The target is a polymerase nucleotidyl transferase domain-containing protein from Thermus, possibly just one domain of it. The site spans helices, a short strand and nearby loops, mixing hydrophobic and acidic side chains.

Target sequence: MTREEALAKLTSPEVRSLMERHQVRRLHLVGSHARGEAGEGSDLDLLVEFFPMSPEQHAAAYLGLLLDLEAILGCPVDLLEAGAVVNPFLQESLLRDRQEVYAA

The starting design, a 90-residue minibinder: DNAEFWRAHFKKLAIAFALLSAEKNSSRLRKHFRKMKKRYEEFVEDNDDEDEEDLEILELFREIDFVFENGGPPIVYFDENGRLQIRFKQ

Here is the predicted structure of the unmutated complex.
């Protein structure tokens, strides 16, 4: 899937509904798709930020969103959260490459 | 604090993966679980406080990973204290 195809799918009404359902504050496209470097079979890497919630609600929203996105997009998704990324090189790379696709 | 929040979050995710594996043990579910396990391992490695709960959660991830690898549905139940238990068939 190309960068342009990914952006088109991620800005669809169906994905917008998922963002609202799972209390997503922001969603970014990251990784090889964001850089236009994705090969065939590459996971679609997304960086998500949720509105504040309890750890229990947060875990449910994370897993629910992951599974719903894969079902709607029909491709493998890797869902990342900046607060859980402790590797400073990875964190810097995600912030550099990110392309916003949703903001509440 | 922030570490306590993420620790609780990772623990709840591990439990959710265990419950889903009882319904469906798919290669996609196993792949997601292993990514989450790796992220938690990195979280623990970078975390200076060396909390005893980190070791308990690491062991929980290892038990669930072993269930995924050995095939067949795990036996998943809540004990008399409300704690999640995961067992293999022998």
């Amino acid at each position: 899937m190309t960068r342009e195809e990914a952006l088109a799918k991620l800005t669809s009404p169906e994905v917008r509904s998922l963002m609202e359902r799972h209390q997503v504050r922001r969603l970014h496209l990251v990784g090889s798709h964001a850089r236009g470097e994705a090969g065939e079979g590459s996971d679609l890497d997304l960086l998500v930020e949720f509105f504040p919630m309890s750890p229990e609600q947060h875990a449910a929203a994370y897993l629910g969103l992951l599974l719903d996105l894969e079902a709607i997009l029909g491709c493998p998704v890797d869902l990342l959260e900046a607060g859980a990324v402790v590797n400073p090189f990875l964190q810097e790379s995600l912030l550099r490459d990110r392309q916003e696709v949703y903001a509440a | 604090d922030n570490a306590e929040f993420w620790r609780a979050h990772f623990k709840k995710l591990a439990i959710a993966f265990a419950l889903l594996s009882a319904e469906k043990n798919s290669s996609r579910l196993r792949k997601h679980f292993r990514k989450m396990k790796k992220r938690y391992e990195e979280f623990v490695e970078d975390n200076d406080d060396e909390d005893e709960e980190d070791l308990e959660i690491l062991e929980l991830f290892r038990e669930i990973d072993f269930v995924f690898e050995n095939g067949g549905p795990p036996i998943v139940y809540f004990d008399e204290n409300g704690r999640l238990q995961i067992r293999f068939k022998q």

Structures and effects on binding are all computed here, and none has been measured. Each step mutates the binder and compares the result with the parent sequence, the best design so far, which changes only when a gain is carried forward.

## Step 1: Position 28

What does Arg28Gln do in the binder's second helix? It brings a predicted loss. Arginine forms a salt bridge with target Glu70 and rests against Pro76, whereas glutamine keeps only a hydrogen bond to Glu70. Binder Lys35 also loses its salt bridge to target Asp78. This acidic patch seems to prefer a long, positive side chain.

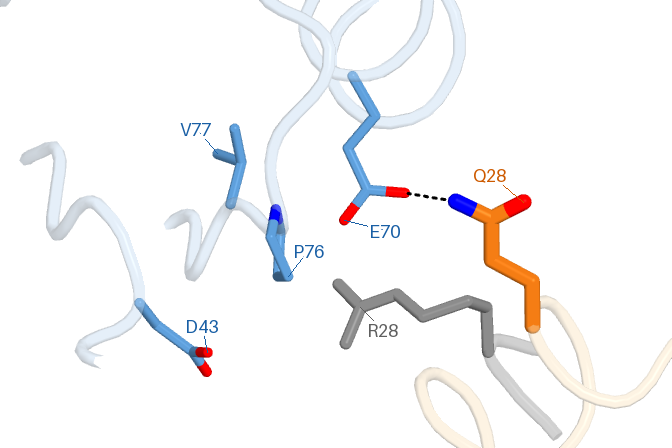
Arg28Gln near target Asp43, Glu70, Pro76 and Val77, with the old side chain gray, the new one orange and target residues blue. The close-ups each come from a single predicted structure, whose polar contacts are dashed; some don't hold up in repeat predictions, and the text doesn't count them.

## Step 2: Position 46

How does Asp46Ala, later in that helix, fare? It is predicted to be harmless. Both residues lie against target Val86, and binder Arg28 adds packing with target Glu70. The carboxylate appears dispensable beside a nonpolar partner, but the parent sequence stays.

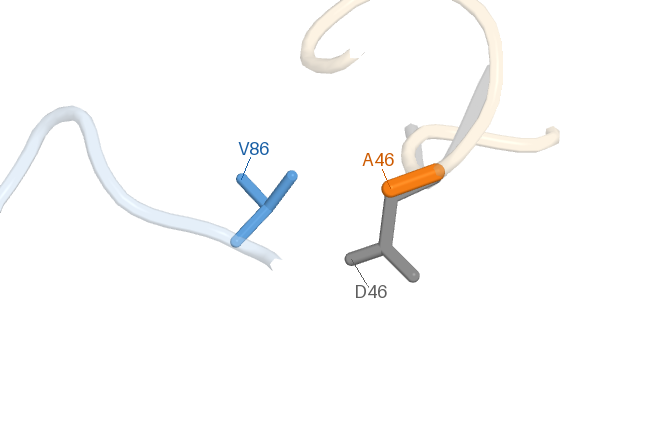
Asp46Ala beside target Val86.

## Step 3: Position 43

What follows from Phe43Asp in the second helix? The result is a large predicted loss, and the binder can no longer be placed reliably. Phenylalanine only grazes target Val86, so direct contacts explain little. The ring may support the binder's own fold, a job a small charged group would do poorly.

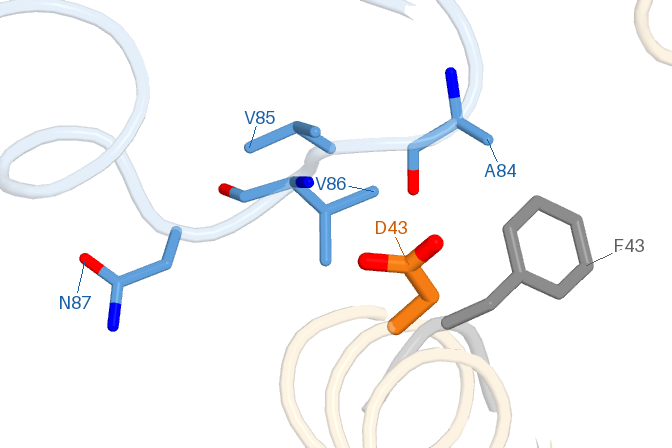
Phe43Asp laid onto the earlier pose, near target Ala84, Val85, Val86 and Asn87.

## Step 4: Positions 2 and 20

What happens with Asn2Gln, in the opening loop, and Leu20Phe, in the first helix? Together they are predicted to be harmful. Neither residue at position 2 holds onto the target, and Phe20 meets target Leu63 as leucine does. Elsewhere, binder Leu13, Arg28 and Lys35 lose contacts with target Ala59, Pro76 and Asp78, respectively. The bulkier ring may shift the binder, though neither mutation is tested alone.

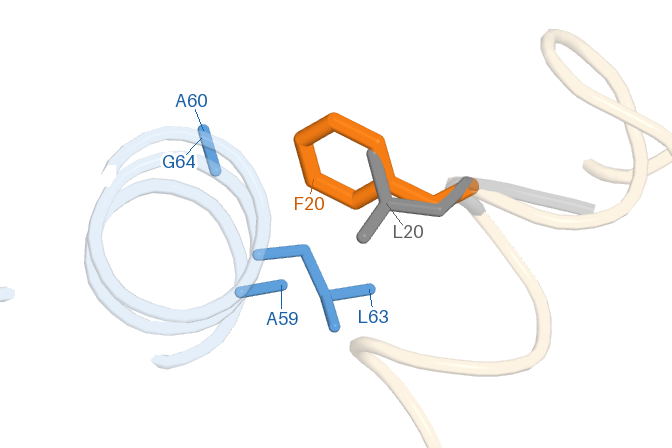
Leu20Phe near target Ala59, Ala60, Leu63 and Gly64, with the old binder laid onto the new pose.

## Step 5: Position 32

What is the effect of His32Gly in the second helix? It is predicted to be very harmful, leaving the docking uncertain. Histidine packs against target Leu66 and Glu70 and hydrogen-bonds to the latter. Glycine has no side chain for either job and also tends to destabilize helices.

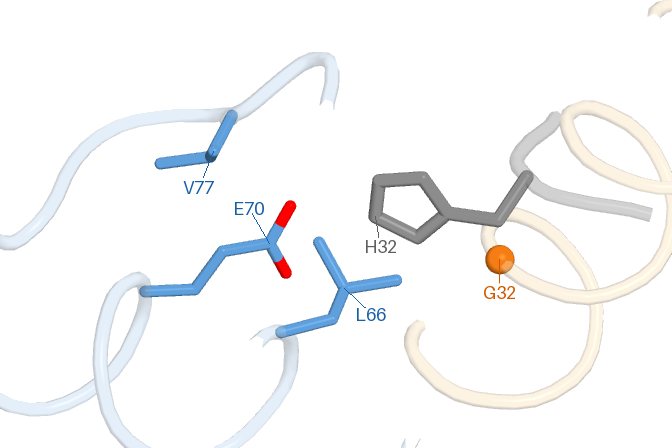
His32Gly near target Leu66, Glu70 and Val77.

## Step 6: Position 5

How does Phe5Tyr affect the first helix's contact with the target? It yields a predicted gain and is carried forward. Phenylalanine rests on target Pro55 and His58. Tyrosine keeps the Pro55 packing and hydrogen-bonds to His58 and the backbone of Met53, so its hydroxyl probably finds polar partners that the bare ring cannot use. Binder His9 also gains a hydrogen bond to target His58.

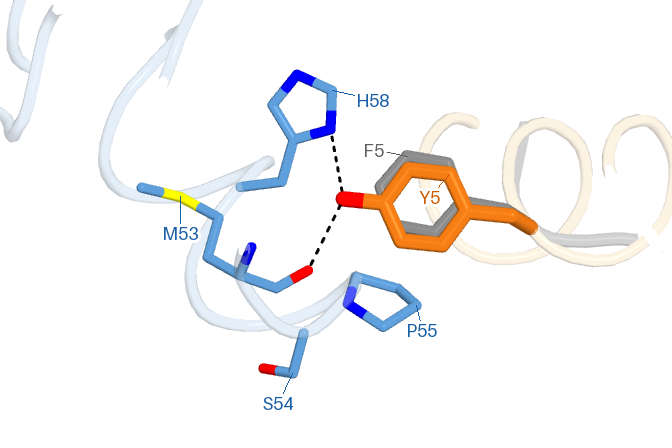
Phe5Tyr among target Met53, Ser54, Pro55 and His58.

## Step 7: Position 32

What does His32Phe do in the second helix? It causes a large predicted loss, with no dependable binding arrangement. Phenylalanine offers a ring for packing near target Leu66 but cannot supply histidine's hydrogen bond to Glu70. Taken with the glycine result, this suggests that the position needs both a close fit and a polar group.

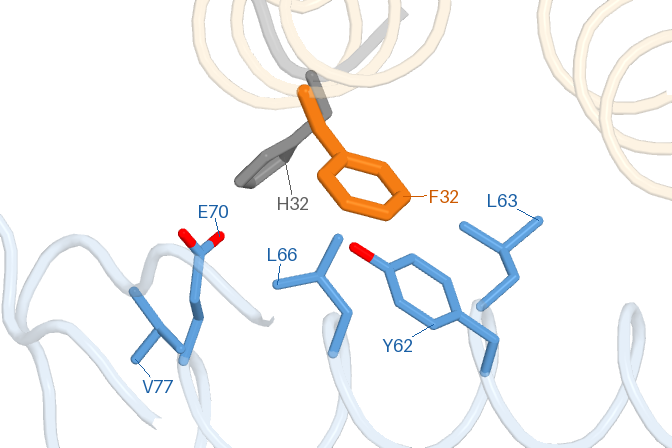
His32Phe laid onto the earlier pose, near target Tyr62, Leu63, Leu66, Glu70 and Val77.

## Step 8: Position 12

How does Lys12Asn fare in the first helix? Predicted binding is about the same, and the parent sequence stays. Lysine lies against target Pro55 and Glu56 without forming a salt bridge. Asparagine keeps the Glu56 contact and hydrogen-bonds to the Pro55 backbone. The positive charge seems to contribute little.

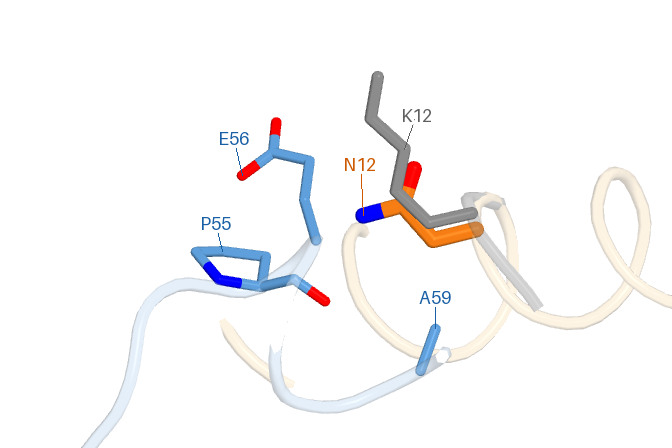
Lys12Asn near target Pro55, Glu56 and Ala59.

## Step 9: Position 42

What comes of Glu42Asp in the second helix? It is predicted to be harmless, without being adopted. Either acid merely brushes target Val86, so shortening the side chain gives up little. Binder Tyr5 picks up a contact with target Ser54, to no evident benefit.

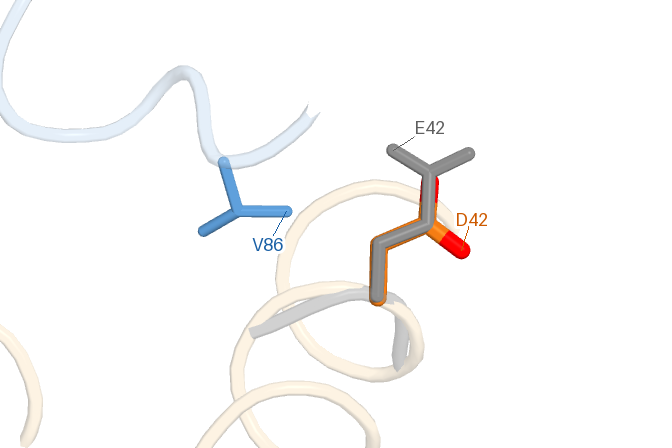
Glu42Asp beside target Val86.

## Step 10: Position 42

And Glu42His at the same spot? The prediction shows no real change, so glutamate stays. Histidine drops the acid's faint contact with target Val86 and makes no lasting replacement. Tolerance of both a shorter acid and a ring suggests a position on the margin of the interface.

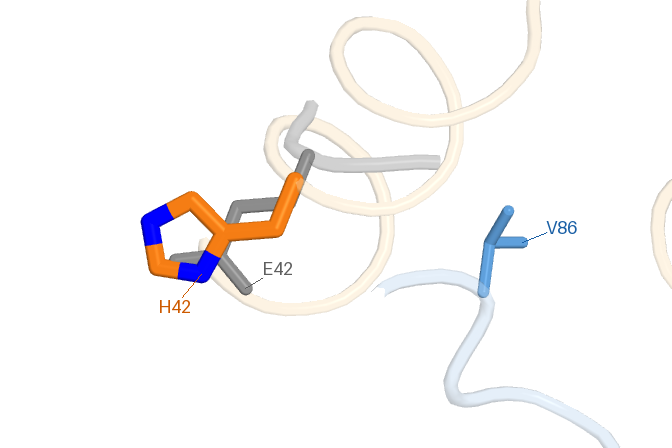
Glu42His with target Val86.

## Step 11: Positions 10 and 39

What do Phe10Ala in the first helix and Arg39Lys in the second do together? They produce a large predicted loss, and the complex has no trustworthy placement. Phe10 sits against target Ala84 in the starting design. Arg39 forms a salt bridge with target Asp78 and hydrogen-bonds to Tyr62 and the Leu79 backbone. Lysine keeps the charge but lacks arginine's broad array of donors, while alanine removes hydrophobic bulk. Either or both could be responsible.

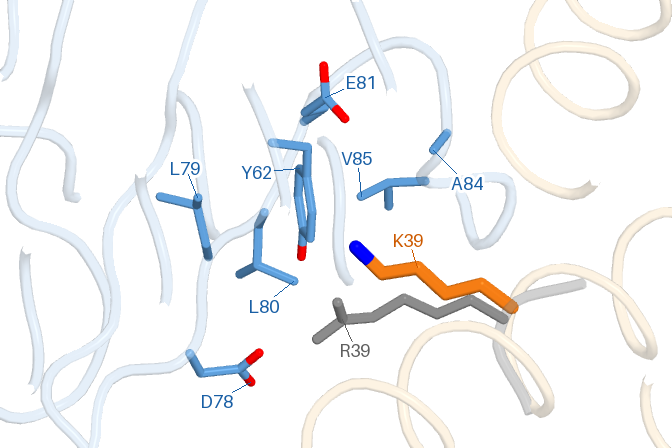
Arg39Lys laid onto the earlier pose, near target Tyr62, Asp78, Leu79, Leu80, Glu81, Ala84 and Val85.

## Step 12: Position 12

What does Lys12Ala do in the first helix? It is predicted to be helpful and joins Tyr5 in the parent sequence. Alanine keeps lysine's contact with target Glu56 but gives up Pro55, which binder His9 now reaches; binder Tyr5 also settles against target Ser54. A small, helix-favoring residue may let this stretch seat more snugly, which asparagine, less suited to helices, might not.

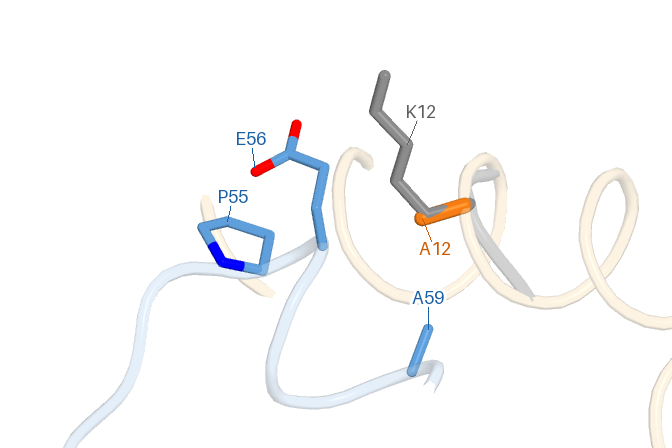
Lys12Ala near target Pro55, Glu56 and Ala59.

## Step 13: Positions 12 and 31

How do Ala12Val in the first helix and Lys31His in the second fare? The pair is predicted to be very harmful. Valine adds target Ala59 to alanine's Glu56 contact, and histidine, like lysine, only skims target Asp43. Binder Tyr5 and Leu20 even gain packing, so the contacts do not explain the loss. Valine's branching may strain the helix, or the charge near Asp43 may be missed; the two cannot be separated.

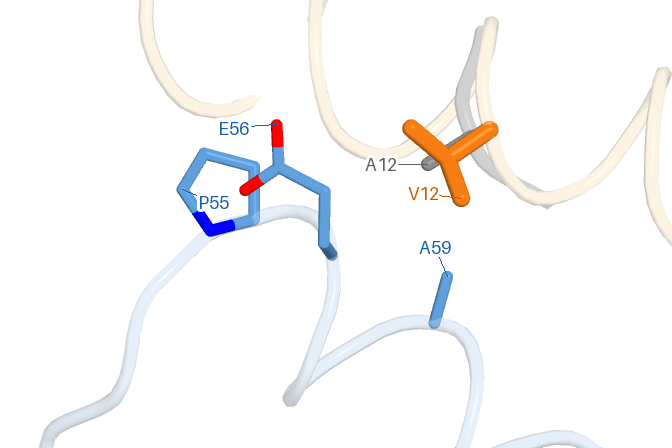
Ala12Val near target Pro55, Glu56 and Ala59.

## Step 14: Position 27

What about Ser27Glu in the second helix? Predicted binding is essentially unchanged, and serine stays. Neither residue engages the target consistently, which probably explains why an added negative charge is tolerated next to binder Arg28.

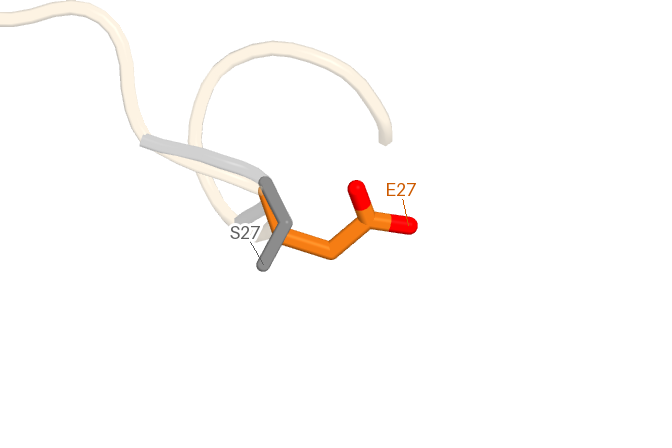
Ser27Glu, with no target residue close enough to be drawn.

## Step 15: Positions 20 and 74

What follows from Leu20Gln in the first helix and Pro74Phe in the first strand? They give a large predicted gain, and both are carried forward. Leu20 by now only grazes target Leu63 and Leu67, whereas glutamine packs against Leu67. Position 74 makes no persistent target contact before or after, but binder Arg83 gains a salt bridge to target Glu56. Glutamine may suit a partly exposed edge, and replacing proline may regularize the strand. Neither can be credited alone.

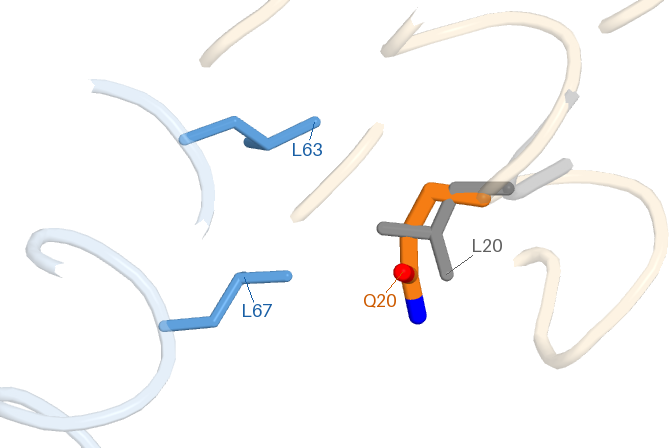
Leu20Gln beside target Leu63 and Leu67.

## Step 16: Position 9

How does His9Phe fare in the first helix? A predicted loss results. Histidine touches target Pro55, His58 and Ala59 and hydrogen-bonds to His58. Phenylalanine gives up that bond and Pro55 while reaching Tyr62 and Val86. Binder Arg39 loses its hydrogen bonds to target Tyr62 and the Leu79 backbone, and binder Lys35 stops packing on target Asp78. The new hydrophobic contact apparently fails to repay the disturbed polar network.

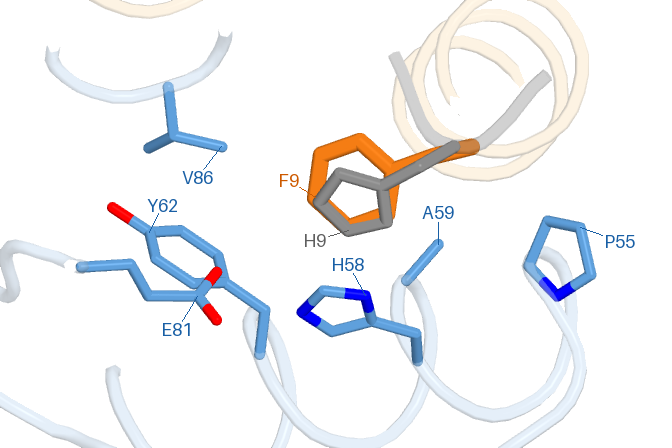
His9Phe among target Pro55, His58, Ala59, Tyr62, Glu81 and Val86.

## Step 17: Position 16

What does Ala16Leu do in the first helix? It is predicted to be harmless and is not kept. Alanine scarcely reaches target Leu63, while leucine lies against Ala59 and Ala60, and binder Arg83 adds a contact with target Pro55. There seems to be room for a larger side chain, but no reward for filling it.

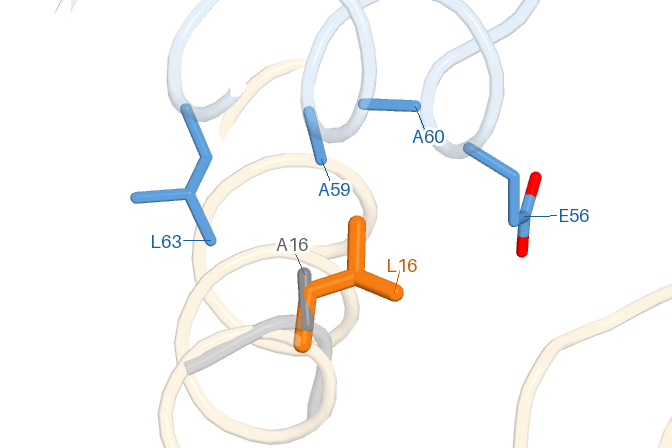
Ala16Leu near target Glu56, Ala59, Ala60 and Leu63.

## Step 18: Positions 51 and 63

What comes of Asp51Thr in a loop and Glu63Gln in the third helix? Together they are predicted to be neutral, and the parent sequence stays. Both remove negative charges from positions that lack stable target contact either way. Binder Arg83 and Leu84 gain packing with target Pro55 and Glu56, respectively, without shifting the outcome.

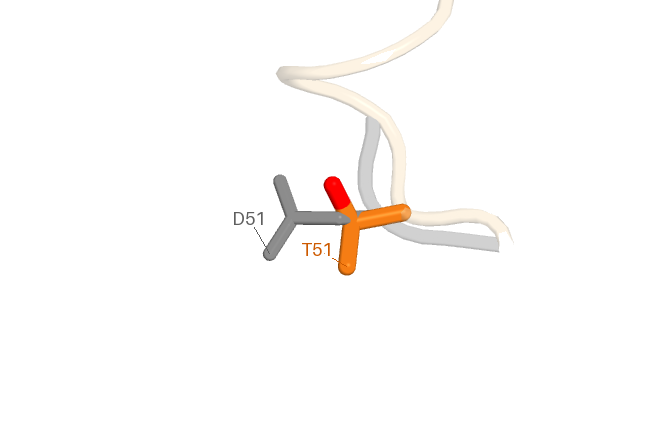
Asp51Thr, with no target residue near enough to be drawn.

## Step 19: Position 17

How does Phe17Ile fare in the first helix? It brings a large predicted loss. Both residues pack against target Leu63, but binder Arg83 loses its salt bridge to target Glu56. These contacts only partly explain so large an effect. The flat ring may brace the binder in a way that branched isoleucine cannot.

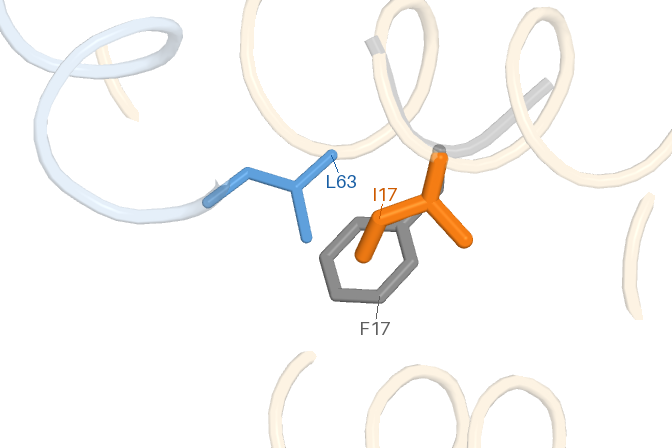
Phe17Ile beside target Leu63.

## What the target wants

The best design comes from step 15 and carries Phe5Tyr, Lys12Ala, Leu20Gln and Pro74Phe. It shows a large predicted gain over the start, with a confidently modelled interface.

Final sequence: DNAEYWRAHFKALAIAFALQSAEKNSSRLRKHFRKMKKRYEEFVEDNDDEDEEDLEILELFREIDFVFENGGPFIVYFDENGRLQIRFKQ

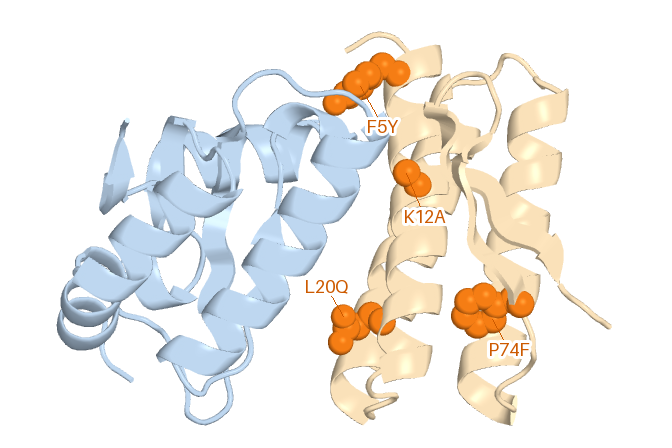
The final complex, with the target pale blue, the binder pale orange and side chains that differ from the start as orange spheres.

Along the binder's first helix, the predictions favor rings that can hydrogen-bond: Tyr5 toward target Met53 and His58, and His9 toward His58. They favor small Ala12 beside target Glu56 and aromatic Phe17 against target Leu63. Binder Trp6 and Leu13 add packing, though neither is varied. Gln20, against target Leu67, is favored together with Phe74, a pairing that also brings binder Arg83 to target Glu56.

Along the second helix, the predictions favor positive charges and hydrogen-bond donors facing the target's acids. Binder Arg28 pairs with target Asp43 and Glu70, His32 with Glu70, Lys35 with Asp43 and Asp78, and Arg39 with Asp78, Tyr62 and the Leu79 backbone. The direct evidence is clearest for Arg28 and His32.

The predictions argue against swapping either histidine for phenylalanine, putting glycine at 32, neutralizing Arg28, or replacing Phe17 with isoleucine or Phe43 with aspartate. The pairs Asn2Gln with Leu20Phe, Phe10Ala with Arg39Lys, and Ala12Val with Lys31His are also disfavored. Binder positions 16, 27, 42, 46, 51 and 63 accept the substitutions tried, with no predicted gain.